Student: The target is adenosine 5'-monophosphoramidase hnt1 from Schizosaccharomyces pombe.

Target sequence: MSCIFCKIVKGDIPCVKLAETALSLAFLDIAPTSKGHALVIPKEHAAKMHELSDESCADILPLVKKVTKAIGPENYNVLQNNGRIAHQFVDHVHFHIIPKPNEEYGLGVGWPSYPISPEEIKALGEEISSKIK

Starting minibinder: GLSKEEREELEEELMELMLEMAEELKDLDGVYSEEEIEEFKKLNVDELYEMSYEVLNIGYFKMEKFDDKQKEIYYQMYNTYRKLTQ

Tutor: All structures here are modeled, so read every effect on binding as a prediction rather than a measurement.

Student: What does the binder swap R82M do?

Tutor: It ranks higher and becomes the parent sequence, on which further swaps are made. In helix 4, R82 rests against target A31 and hydrogen-bonds to the backbone of target P32. Methionine keeps only the A31 contact. That bond seems dispensable, but the contacts don't explain the gain.

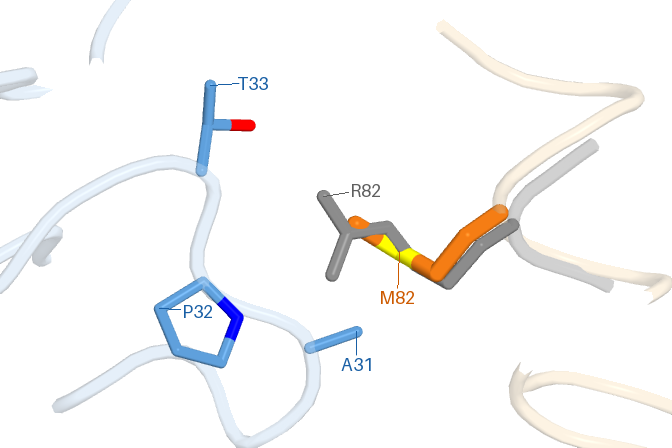
R82M beside target A31, P32 and T33, with the old side chain gray, the new one orange and target residues blue. These views use one predicted model apiece and draw its polar contacts as dashes; only those that persist from model to model count as bonds in the text.

Student: How about E11D/Y74I?

Tutor: The calculation strongly disfavors it, so the parent sequence stands. Binder E11, in helix 1, forms a salt bridge with target R84, while Y74, in helix 4, grazes target I30. The variant cannot be placed reliably on the target. The shorter aspartate may not reach R84, or isoleucine may disturb the binder's own packing, but neither swap can be singled out.

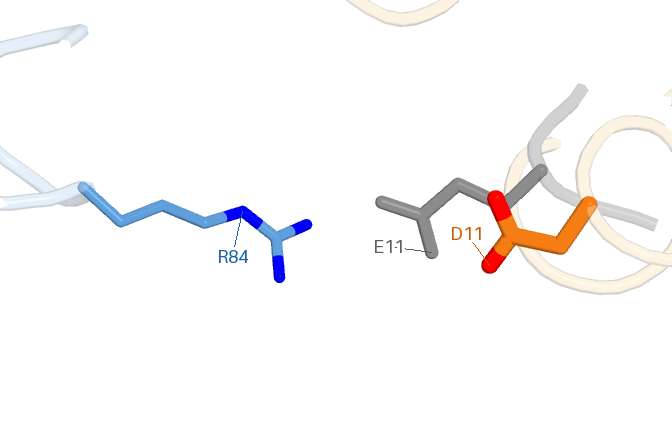
E11D with target R84.

Student: What happens with R7K/M82F?

Tutor: Predicted affinity falls, and neither swap is kept. Binder R7, in helix 1, lies near the similarly positive target R84, whereas lysine makes no lasting contact. At binder position 82, methionine's packing against target A31 gives way to a ring that only brushes A31, P32 and T33. A rigid ring may fit this loop poorly, though R7K could also contribute. A new hydrogen bond from the backbone of binder Q86 to target H87 doesn't rescue the variant.

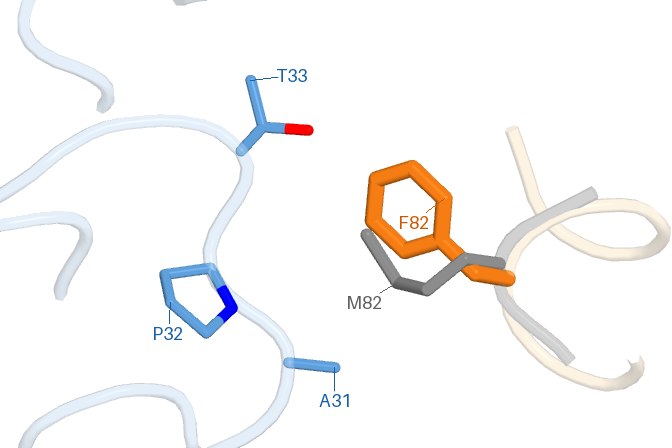
M82F near target A31, P32 and T33.

Student: And Y53E?

Tutor: This variant ranks far lower and is dropped. From helix 3, Y53 lies against target I4 and F5 and hydrogen-bonds to target D29. With glutamate, no dependable binding arrangement emerges. It probably both removes the aromatic packing and brings a negative charge toward the acidic D29.

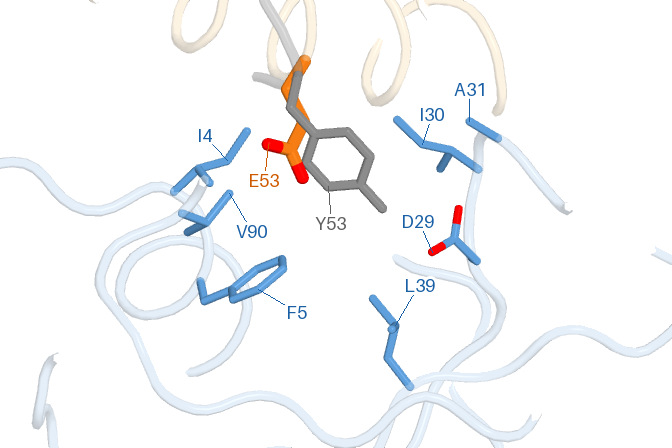
Y53E among target residues including I4, F5 and D29.

Student: What does E50W change?

Tutor: It is expected to hurt badly, so E50 stays. This helix 3 glutamate contacts target M1 and V90 and hydrogen-bonds to the backbone of target D91, despite D91's own negative charge. Tryptophan touches all three but loses the bond. Even with new contacts elsewhere, such as binder L43 against target M1, bulk appears a poor substitute for that polar interaction.

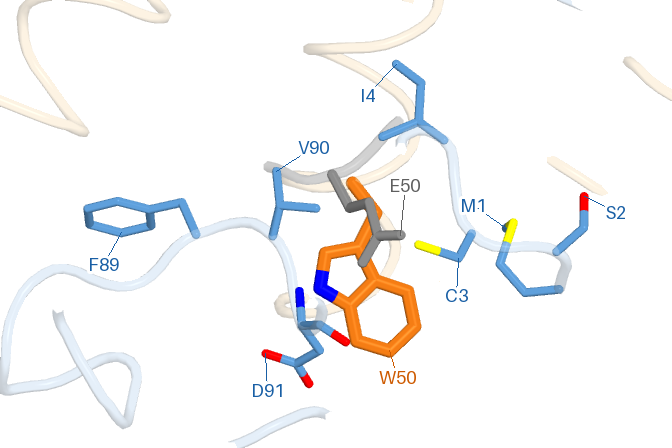
E50W with nearby target residues, including M1, V90 and D91.

Student: How does E54M fare?

Tutor: Predicted affinity falls sharply, and the swap is discarded. Binder E54, also in helix 3, sits against target I4 and I13 while forming a salt bridge with target K7. Methionine preserves both hydrophobic contacts but cannot pair with the lysine's charge, which likely accounts for much of the loss. Binder I58 also loses touch with target I13.

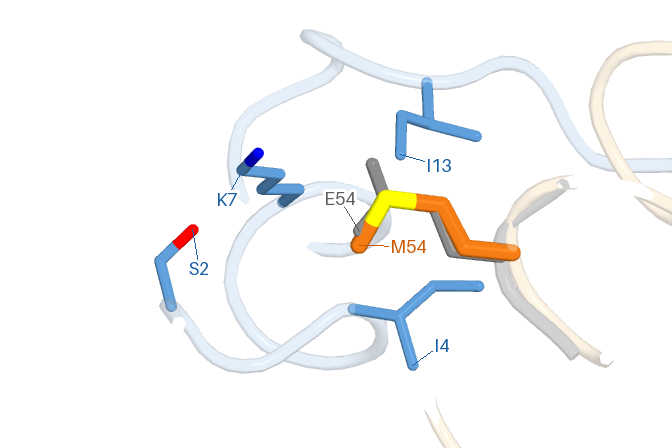
E54M beside target S2, I4, K7 and I13.

Student: What about N57F?

Tutor: The calculation favors it, and it joins R82M in the parent sequence. Asparagine at this helix 3 position reaches target I4 and I30. Phenylalanine keeps those and extends to target I8, I13, C15 and F27. These side chains form a hydrophobic patch, which a large nonpolar ring plausibly fills better than a small polar amide.

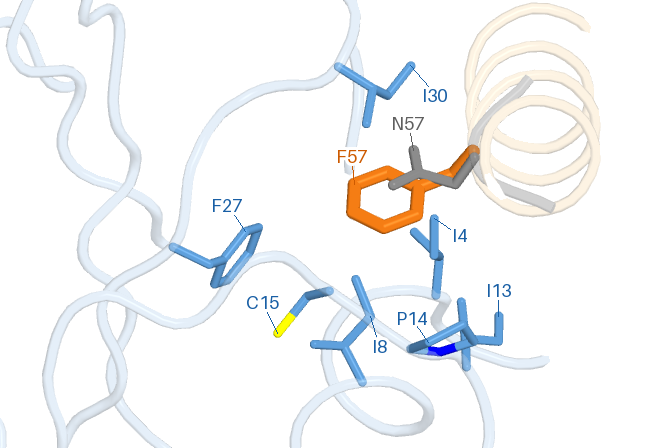
N57F amid target I4, I8, I13, C15, F27 and I30.

Student: Where does M77F land?

Tutor: It ranks about level with the parent sequence and isn't carried forward. Neither side chain at this helix 4 position engages the target consistently. Contacts shift elsewhere, with target M1 gaining binder F40 and losing binder E47 and E50, to no clear net effect.

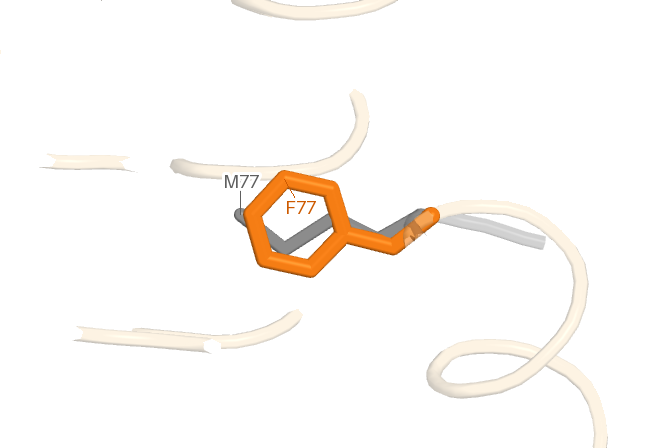
M77F, with no target residue near enough to be drawn.

Student: And if the swap is F57I?

Tutor: That is predicted to destabilize the complex, so F57 remains. Isoleucine still meets target I4, I13 and I30 but gives up I8, C15 and F27. Binder E50 also trades its hydrogen bond to the backbone of target D91 for one to that of I4. The result suggests that position 57 needs the ring's reach as well as hydrophobicity.

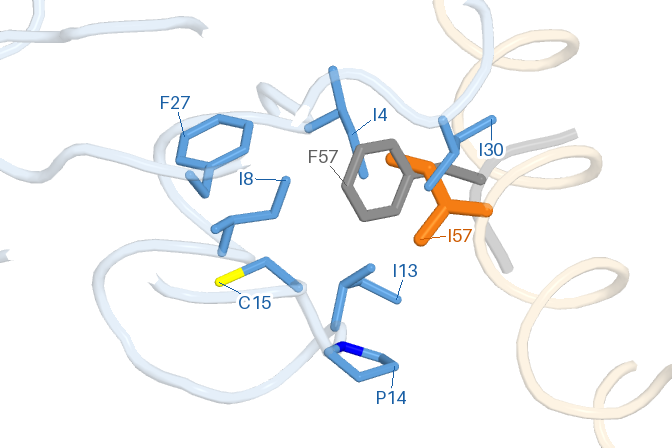
F57I amid target I4, I8, I13, C15, F27 and I30.

Student: What comes of M51K?

Tutor: Predicted affinity is essentially unchanged, and the parent sequence keeps M51. This helix 3 methionine leans on target M1. Lysine loses that contact and sits near the positive target K7. Both changes sound unfavorable, so the position appears fairly tolerant, perhaps because the tip of the target chain is a weak anchor.

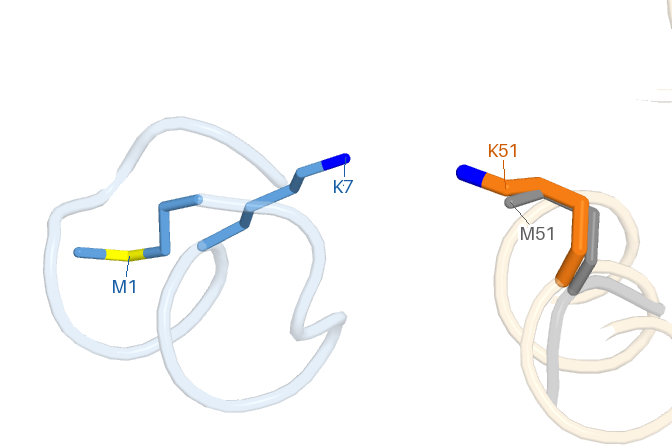
M51K near target M1 and K7.

Student: How does E47W/E54L compare?

Tutor: It ranks much lower, and both helix 3 swaps are left behind. Binder E47 touches target M1, while tryptophan finds no stable partner. Leucine at 54 contacts target M1 and I4 but loses I13 and the salt bridge to K7. The bridge between binder D46 and target R84 goes too. The effects can't be separated, though losing the K7 pairing echoes E54M.

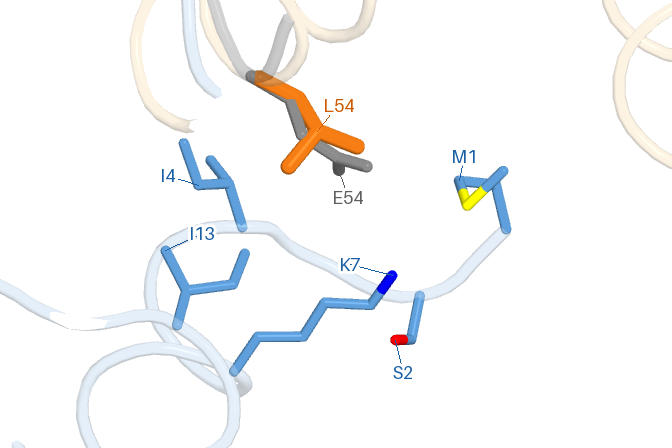
E54L beside target M1, I4, K7 and I13.

Student: What is the effect of V45Q?

Tutor: It is expected neither to help nor to hurt, and V45 is retained. Valine and glutamine both merely skim target R84 from helix 3, which fits a peripheral position where side-chain chemistry matters little.

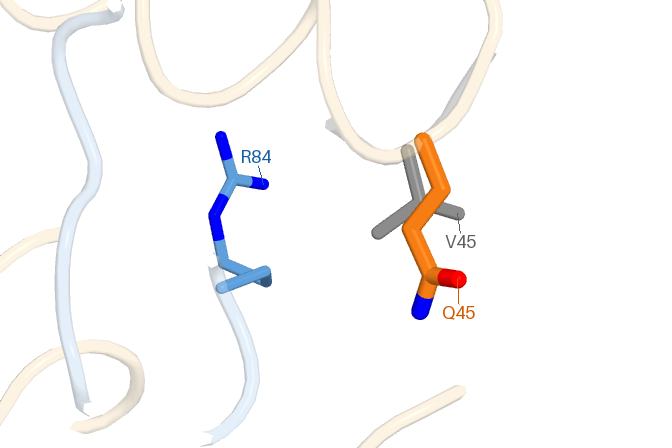
V45Q with target R84.

Student: What about Y60M?

Tutor: It is predicted to destabilize the complex greatly, so Y60 stays. Both residues rest on target I30 from helix 3, and that contact alone doesn't explain so large a drop. The ring may support the interface in a way flexible methionine cannot. Binder E47, E50 and M51 also lose target M1, but similar losses accompany M51K without evident cost.

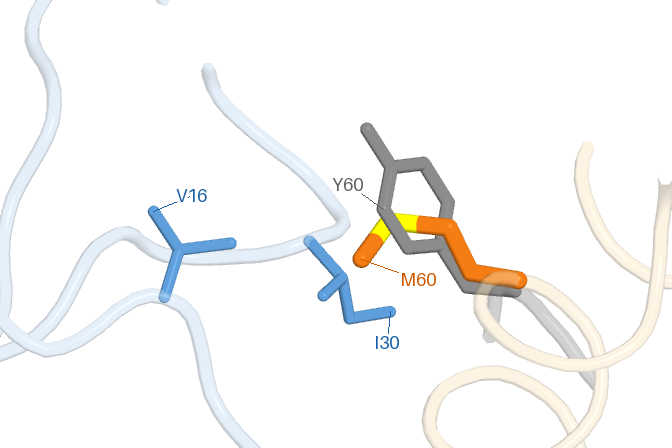
Y60M near target V16 and I30.

Student: And M63L/M82K?

Tutor: Predicted affinity rises, and both swaps enter the parent sequence. Binder position 63, in helix 3, has no persistent target contact before or after. At 82, lysine replaces methionine's packing against target A31 with a hydrogen bond to its backbone, while binder Y53 loses contact with target I30. Lysine's amine suits a backbone carbonyl, but leucine might help within the binder, so neither gets sole credit.

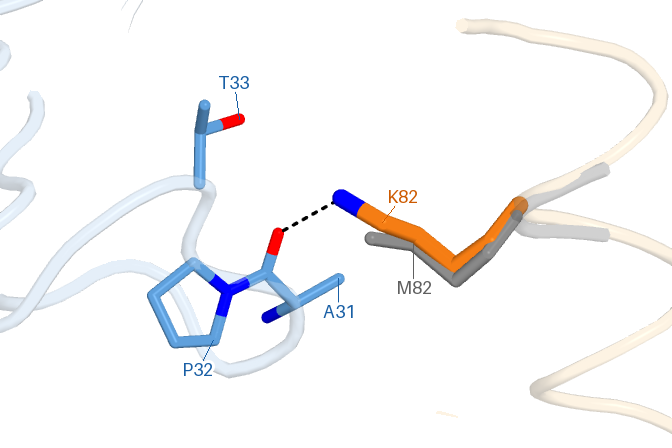
M82K beside target A31, P32 and T33.

Student: Which design ranks highest overall?

Tutor: The one carrying N57F/M63L/M82K, which ranks far higher than the start and has a confidently modeled interface.

Its sequence: GLSKEEREELEEELMELMLEMAEELKDLDGVYSEEEIEEFKKLNVDELYEMSYEVLFIGYFKLEKFDDKQKEIYYQMYNTYKKLTQ

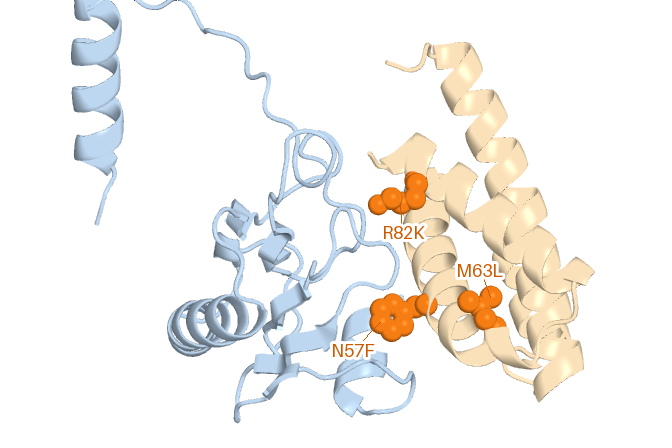
The whole final complex, with the target pale blue, the binder pale orange and side chains that differ from the start as orange spheres.

Student: So what does this target want from a binder?

Tutor: The predictions favor an interface carried by binder helix 3. They prefer a large aromatic at 57, covering target I4, I8, I13, C15, F27 and I30, and tyrosine at 60 against I30. Around those, they favor side chains that combine packing with a polar bond: Y53 to target D29, E54 to target K7 and E50 to the backbone of target D91. Binder D46, Y49 and F61 also contact the target in the model, though no variant tests them.

At binder position 82, flexible methionine or lysine appears to suit the target's A31 loop, with lysine seen only in a paired swap. The swaps at 45, 51 and 77 make little difference. The predictions argue against an acid at 53, a nonpolar residue at 54, tryptophan at 50, and giving up the ring at 57 or 60.